A minibinder against a bacterial glycosyl transferase family 28 protein

The target is a bacterial glycosyl transferase family 28 C-terminal domain-containing protein, and the sequence shown may be a single domain of it. The site is mostly helical, with hydrophobic side chains interspersed with charged ones.

Target sequence: MIFVTVGSQMAFDRLIRAVDQWAAARIDRVDVLAQVGQGAYATKAIRTVHSLTPAQFRQACEDADVVVAHAGMGSVLTALELGRPIVLLPRRGELQETRNDHQLATARWLATRQGVLVAEHEDQLAGLIEKALVLRAAPMAISSQASATLLGALDQFIAGGLA

Starting binder, 83 residues: SLNEQRLKFLSILADIFLEMASEFHKMKPKDVPPYDIDLFFEIGNKMVELATQLGEDEGDPGWLEIKELFEYIMNYFKKRFSQ

Predicted starting complex, target first:
Amino acid sequence: MIFVTVGSQMAFDRLIRAVDQWAAARIDRVDVLAQVGQGAYATKAIRTVHSLTPAQFRQACEDADVVVAHAGMGSVLTALELGRPIVLLPRRGELQETRNDHQLATARWLATRQGVLVAEHEDQLAGLIEKALVLRAAPMAISSQASATLLGALDQFIAGGLA
Amino acid sequence: SLNEQRLKFLSILADIFLEMASEFHKMKPKDVPPYDIDLFFEIGNKMVELATQLGEDEGDPGWLEIKELFEYIMNYFKKRFSQ
Repeated sequence: MIFVTVGSQMAFDRLIRAVDQWAAARIDRVDVLAQVGQGAYATKAIRTVHSLTPAQFRQACEDADVVVAHAGMGSVLTALELGRPIVLLPRRGELQETRNDHQLATARWLATRQGVLVAEHEDQLAGLIEKALVLRAAPMAISSQASATLLGALDQFIAGGLA
Repeated sequence: SLNEQRLKFLSILADIFLEMASEFHKMKPKDVPPYDIDLFFEIGNKMVELATQLGEDEGDPGWLEIKELFEYIMNYFKKRFSQ
């Protein structure tokens, strides 16, 4: 299952349309659930809901193989917490999708993380969704020495950087 | 397990947090975008929460030390951004 979210109530039809068109163009069936907020785009191939409670949102992320989202901090952090690949399309202020371009800047910090894929334009979404599905299917190696490594990194940063 | 999930998440957040801290330290405080500052402290607060939960569940005093180091760095930047 693919879970798509626009975050809050504000519409993000550019995202929803691109995902719907991608799903409609596939020859195989794909199960997509999209939380659309106040979006006006009438979908053809994907399921939609207006809004989700925080518990329902988290459950949708848990059920998803891939999350596709606006570049909101809550969506990205939830996907990272659950280890789900996430494809981001930042809202654009120039397209009146948000009041400023802070999602573009916030996505920049997260783009280098494993499993985070950022679309600069909706035309990239189809390819990035397909890549994320491949990432989900592949086994991932996980290091078990996080606390000792973390303590060393913190001590090094404080000693070298802040002194 | 729940603690394995917390640990993996904390490791990801700490990597982002220290990358942000390194870059912010090189910049004049006024040049750091306000929403990057908001993201930084939100990540920091979540890391403190995770370290607290891990310390309570595992009983390892190393988690308290890690929590205190997160708080030290956040307080340093709170002072820096308040000037």

Binder helix 1 runs past target L77, E81, W109, R113 and F157. Helix 2 lies near target M73, H102 and W109, and helix 3 follows the target helix from S147 to L162. All structures and binding effects here are computed predictions, not experimental measurements. Each mutant is made from the best design so far and compared with it.

1. F9Q replaces a helix 1 phenylalanine lying against target L77, L80 and E81. The mutant is predicted to bind much more tightly. Q9 gives up L80 but keeps the other two and hydrogen bonds to E81, which binder Q5 and K8 now also touch. An amide probably suits this carboxylate better than an aromatic ring does. F9Q is carried forward.

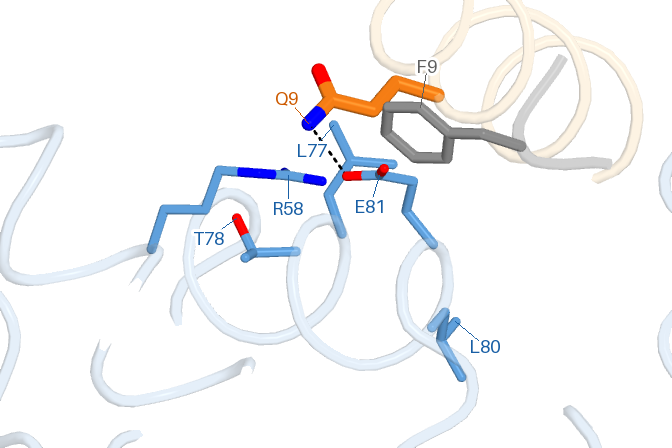
F9Q, with the old side chain in gray, the new one in orange, and target R58, L77, T78, L80 and E81 in blue. Dashes in these pictures mark polar contacts in a single prediction; the text goes by what most predictions agree on, which may be fewer bonds.

2. L18Y changes a helix 1 leucine that touches target L154 and F157. Predicted affinity is about the same. The tyrosine keeps F157 and trades L154 for A153, apparently an even exchange. L18 stays.

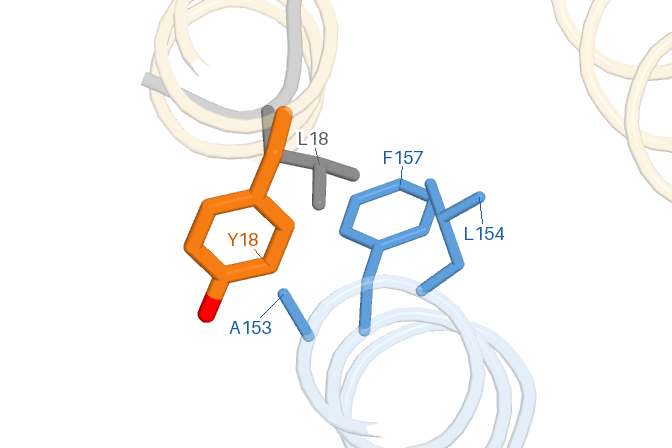
L18Y beside target A153, L154 and F157.

3. S22Y enlarges a helix 1 serine that only grazes target F157. The substitution is predicted to weaken binding. Y22 merely brushes target A153, so the ring seems to add bulk without finding a surface to rest on. S22 stays.

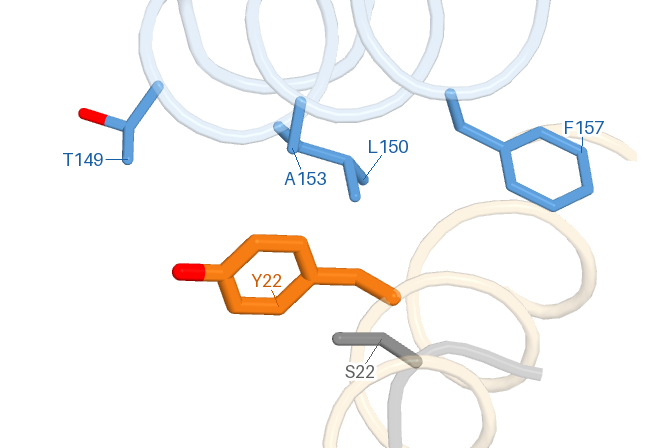
S22Y with target T149, L150, A153 and F157.

4. K8H replaces a helix 1 lysine resting against target E81. Predicted affinity falls. The histidine makes only glancing contact with target L80, while binder Q5 loses target R58 and binder I12 loses E81. Lysine's reach and positive charge may both matter near this glutamate, and K8 is retained.

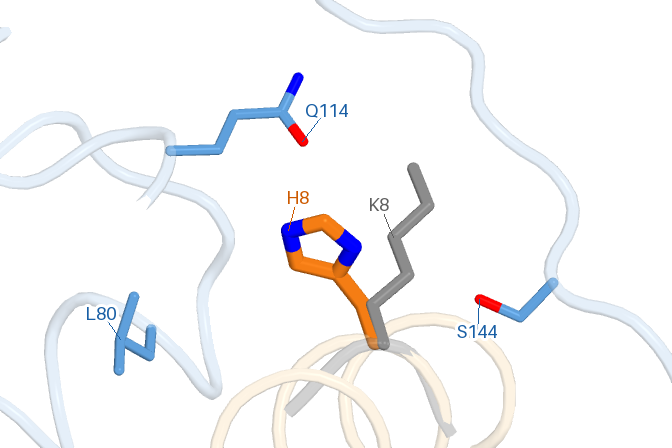
K8H with target L80, Q114 and S144, the old binder superimposed on the new pose.

5. Y35I changes a helix 2 tyrosine that contacts target N100, D101 and H102. This is expected to help. I35 touches target D101 and A105, and binder K8, F24 and L39 pick up target M140, W109 and H102, respectively. The benefit may come from these wider adjustments more than from isoleucine itself. Y35I is carried forward.

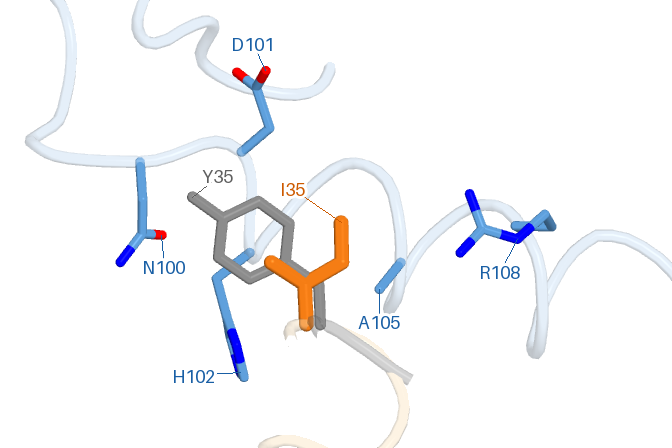
Y35I among target N100, D101, H102, A105 and R108.

6. K46M replaces a helix 2 lysine with no lasting contact to the target. The substitution is predicted to stabilize the complex. M46 settles against target M73, as does binder L39. A flexible, nonpolar side chain plausibly covers that methionine better than a charged one. K46M is kept.

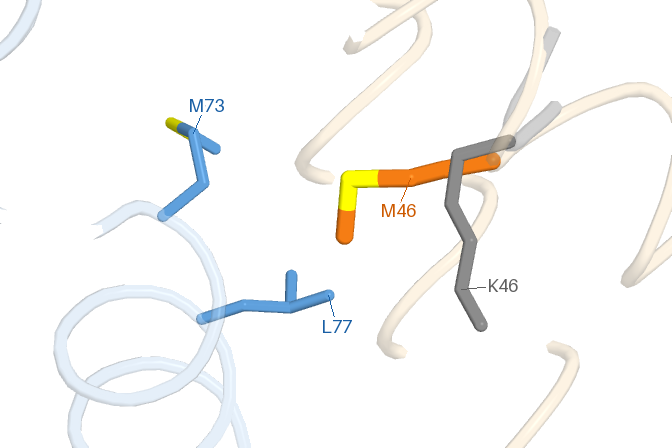
K46M near target M73 and L77.

7. I35Y restores tyrosine where isoleucine touches target D101, H102 and A105. Predicted binding is essentially unchanged. The ring reaches target N100 in place of A105. Isoleucine's earlier advantage does not reappear with binder M46 present, and the contacts do not explain why. I35 stays.

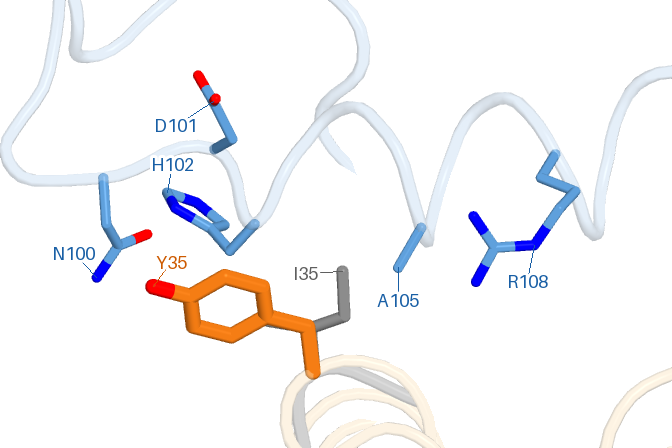
I35Y with target N100, D101, H102, A105 and R108.

8. I35D puts an acid in place of the same isoleucine, next to target D101, H102 and A105. Predicted affinity holds roughly level. D35 keeps D101 and H102 but loses A105. Tolerance of such different side chains suggests that the position contributes little in this design. I35 is retained.

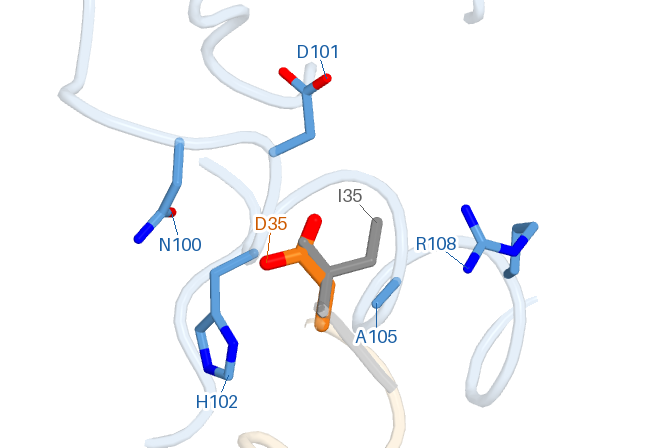
I35D beside target N100, D101, H102, A105 and R108.

9. L13R and F70V together change a helix 1 leucine on target L77 and a helix 3 phenylalanine on target L154. The mutant is predicted to bind more weakly. Both new residues keep those partners, but binder Q5 and Q9 lose packing against target E81, and binder L39 leaves target W109. Either a charge on a nonpolar patch or the smaller valine could be responsible. Neither is kept.

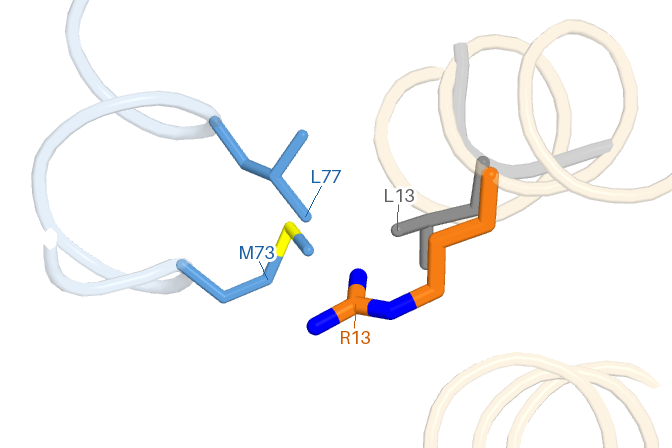
L13R near target M73 and L77.

10. D36Y replaces a helix 2 aspartate that forms a salt bridge with target R108 and a hydrogen bond with target W109. Predicted affinity falls sharply. The tyrosine lies against target A105 and W109 but makes neither polar interaction, and binder I35 loses target D101 and H102. The carboxylate probably anchors this part of the helix in a way that packing cannot replace. D36 stays.

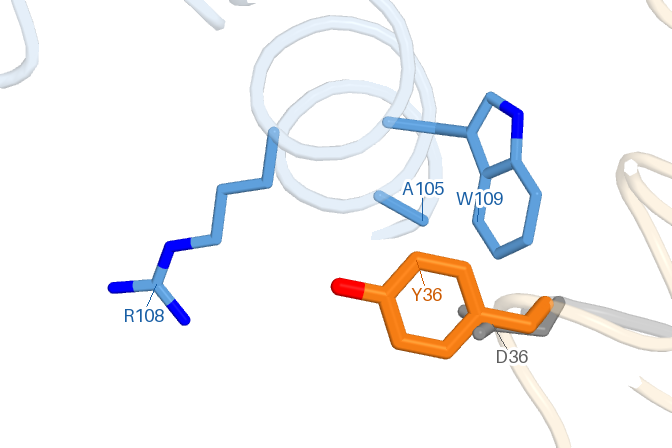
D36Y with target A105, R108 and W109.

11. K8Y changes the helix 1 lysine, which now touches target E81 and I142. The substitution is predicted to destabilize the complex greatly. Y8 keeps only E81, while binder I12 loses E81 and binder L39 loses target M73. As with histidine, a rigid ring seems a poor stand-in for a flexible cation. K8 stays.

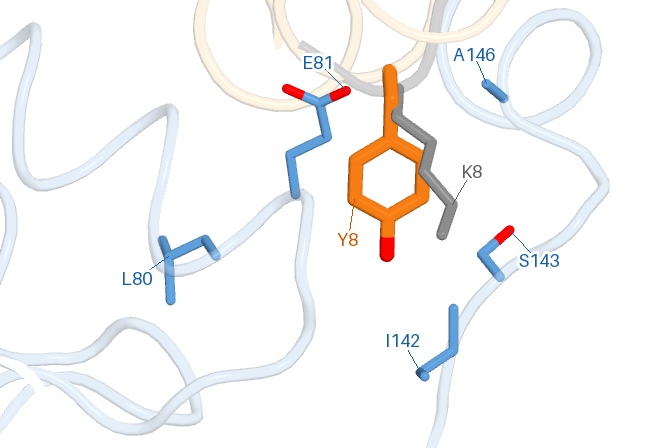
K8Y among target L80, E81, I142, S143 and A146.

12. G62I adds a side chain at a helix 3 glycine that has no consistent target partner. It is predicted to strengthen binding. I62 meets target S147 and L151, likely extending the nonpolar face that helix 3 presents to the target helix. G62I is carried forward.

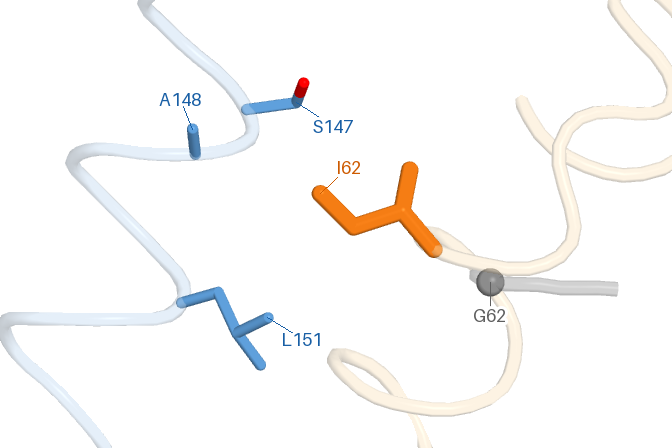
G62I beside target S147, A148 and L151.

13. S11I replaces a helix 1 serine in marginal contact with target M140 and I142. This is expected to make little difference. I11 rests on M140, but the firmer contact apparently adds no net benefit. S11 stays.

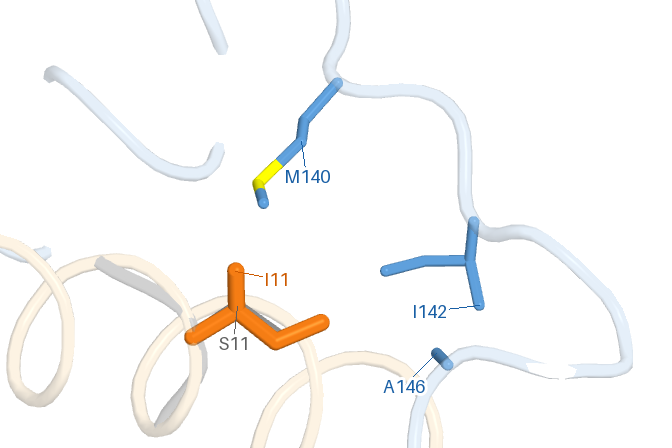
S11I near target M140, I142 and A146.

14. Q5R and H25L alter opposite ends of helix 1. Q5 touches target R58 and E81, while H25 hydrogen bonds to the backbone of target G161 and touches L162. Predicted affinity hardly moves. R5 keeps both partners but brings a like charge close to R58, and L25 contacts target F157, G161 and L162 without the hydrogen bond. Gains and losses may cancel, though the separate effects are unknown. Neither is kept.

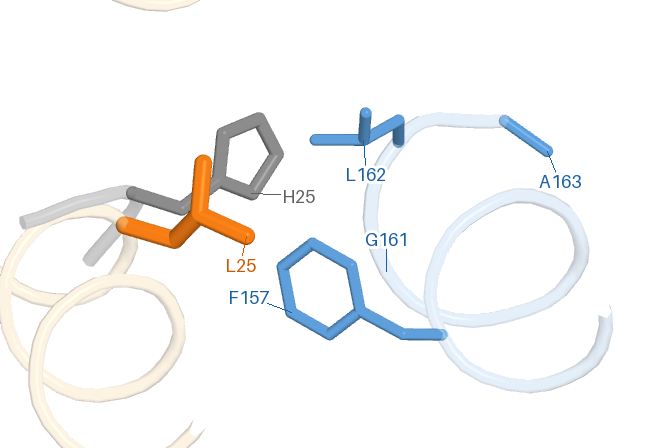
H25L with target F157, G161, L162 and A163.

15. I35Y and L69R change the helix 2 isoleucine on target D101, H102 and A105 and a helix 3 leucine on target L154 and I158. The mutant is predicted to bind more tightly. R69 keeps the leucine's partners, adds target L151 and forms a salt bridge with target D155, while Y35 returns to N100, D101 and H102. Since I35Y alone is neutral in mutant 7, arginine is the likelier source of the gain, its stem packing while its tip pairs with the acid. Both are carried forward.

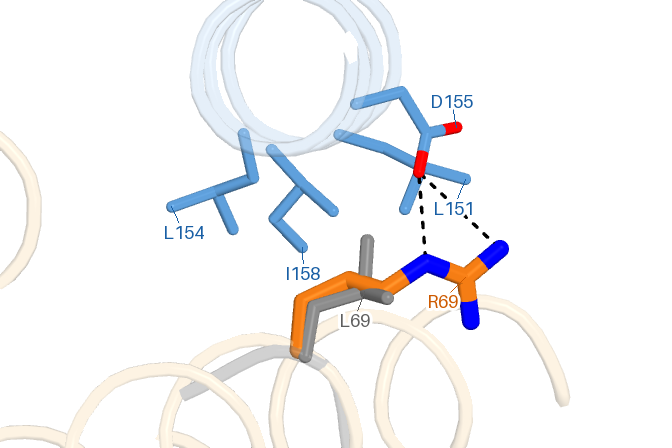
L69R among target L151, L154, D155 and I158.

16. E65Q removes the charge from a helix 3 glutamate lying against target L151. Predicted binding stays much the same. Q65 keeps that contact, which probably relies on the carbon chain the two residues share. E65 stays.

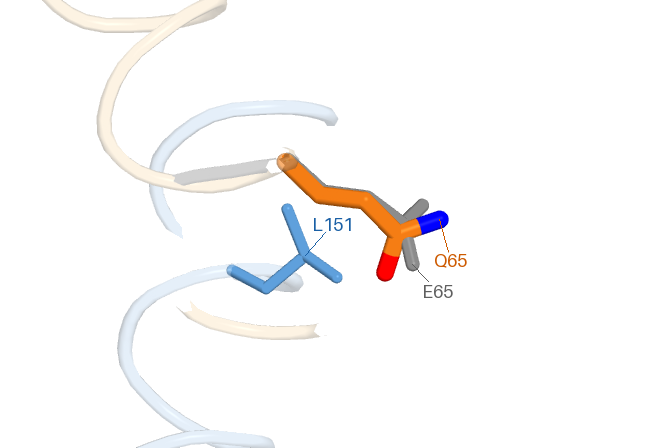
E65Q beside target L151.

17. D15N neutralizes a helix 1 aspartate that forms a salt bridge with target R113. No clear change in affinity is predicted. N15 hydrogen bonds to the same arginine, which may be enough to compensate. D15 stays.

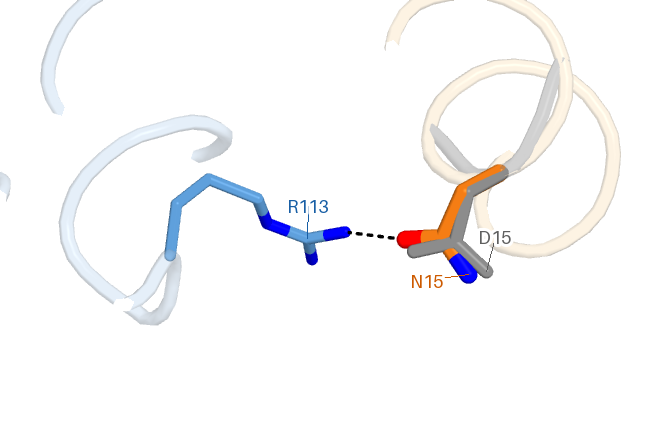
D15N beside target R113.

The best design overall is mutant 15, which differs from the start by F9Q, K46M, G62I and L69R, with position 35 back at tyrosine. It is predicted to bind much more tightly than the start, and its interface is modelled with confidence.

Final sequence: SLNEQRLKQLSILADIFLEMASEFHKMKPKDVPPYDIDLFFEIGNMMVELATQLGEDEGDPIWLEIKERFEYIMNYFKKRFSQ

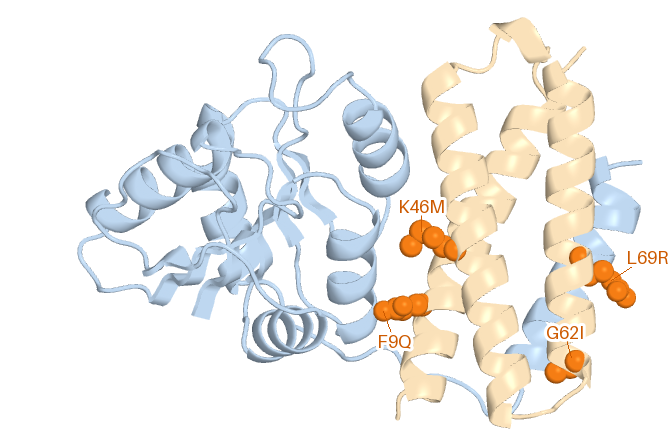
The final complex, with the target in pale blue, the binder in pale orange and side chains that differ from the start as orange spheres.

The predictions favor a binder that covers this target's hydrophobic patches and pairs with the charges beside them. On helix 1, that means glutamine at 9 and lysine at 8 by target E81, with either an acid or an amide at 15 facing target R113. On helix 2, they favor aspartate at 36 for target R108 and W109, and methionine at 46 for target M73. On helix 3, they favor isoleucine at 62, extending the nonpolar face of binder I66, F70 and I73, and probably arginine at 69 to reach target D155. Binder positions 11, 18, 35 and 65 appear fairly tolerant of the residues tried. The changes to avoid, all expected to hurt, are aromatic rings at 8, 22 and 36, and L13R combined with F70V.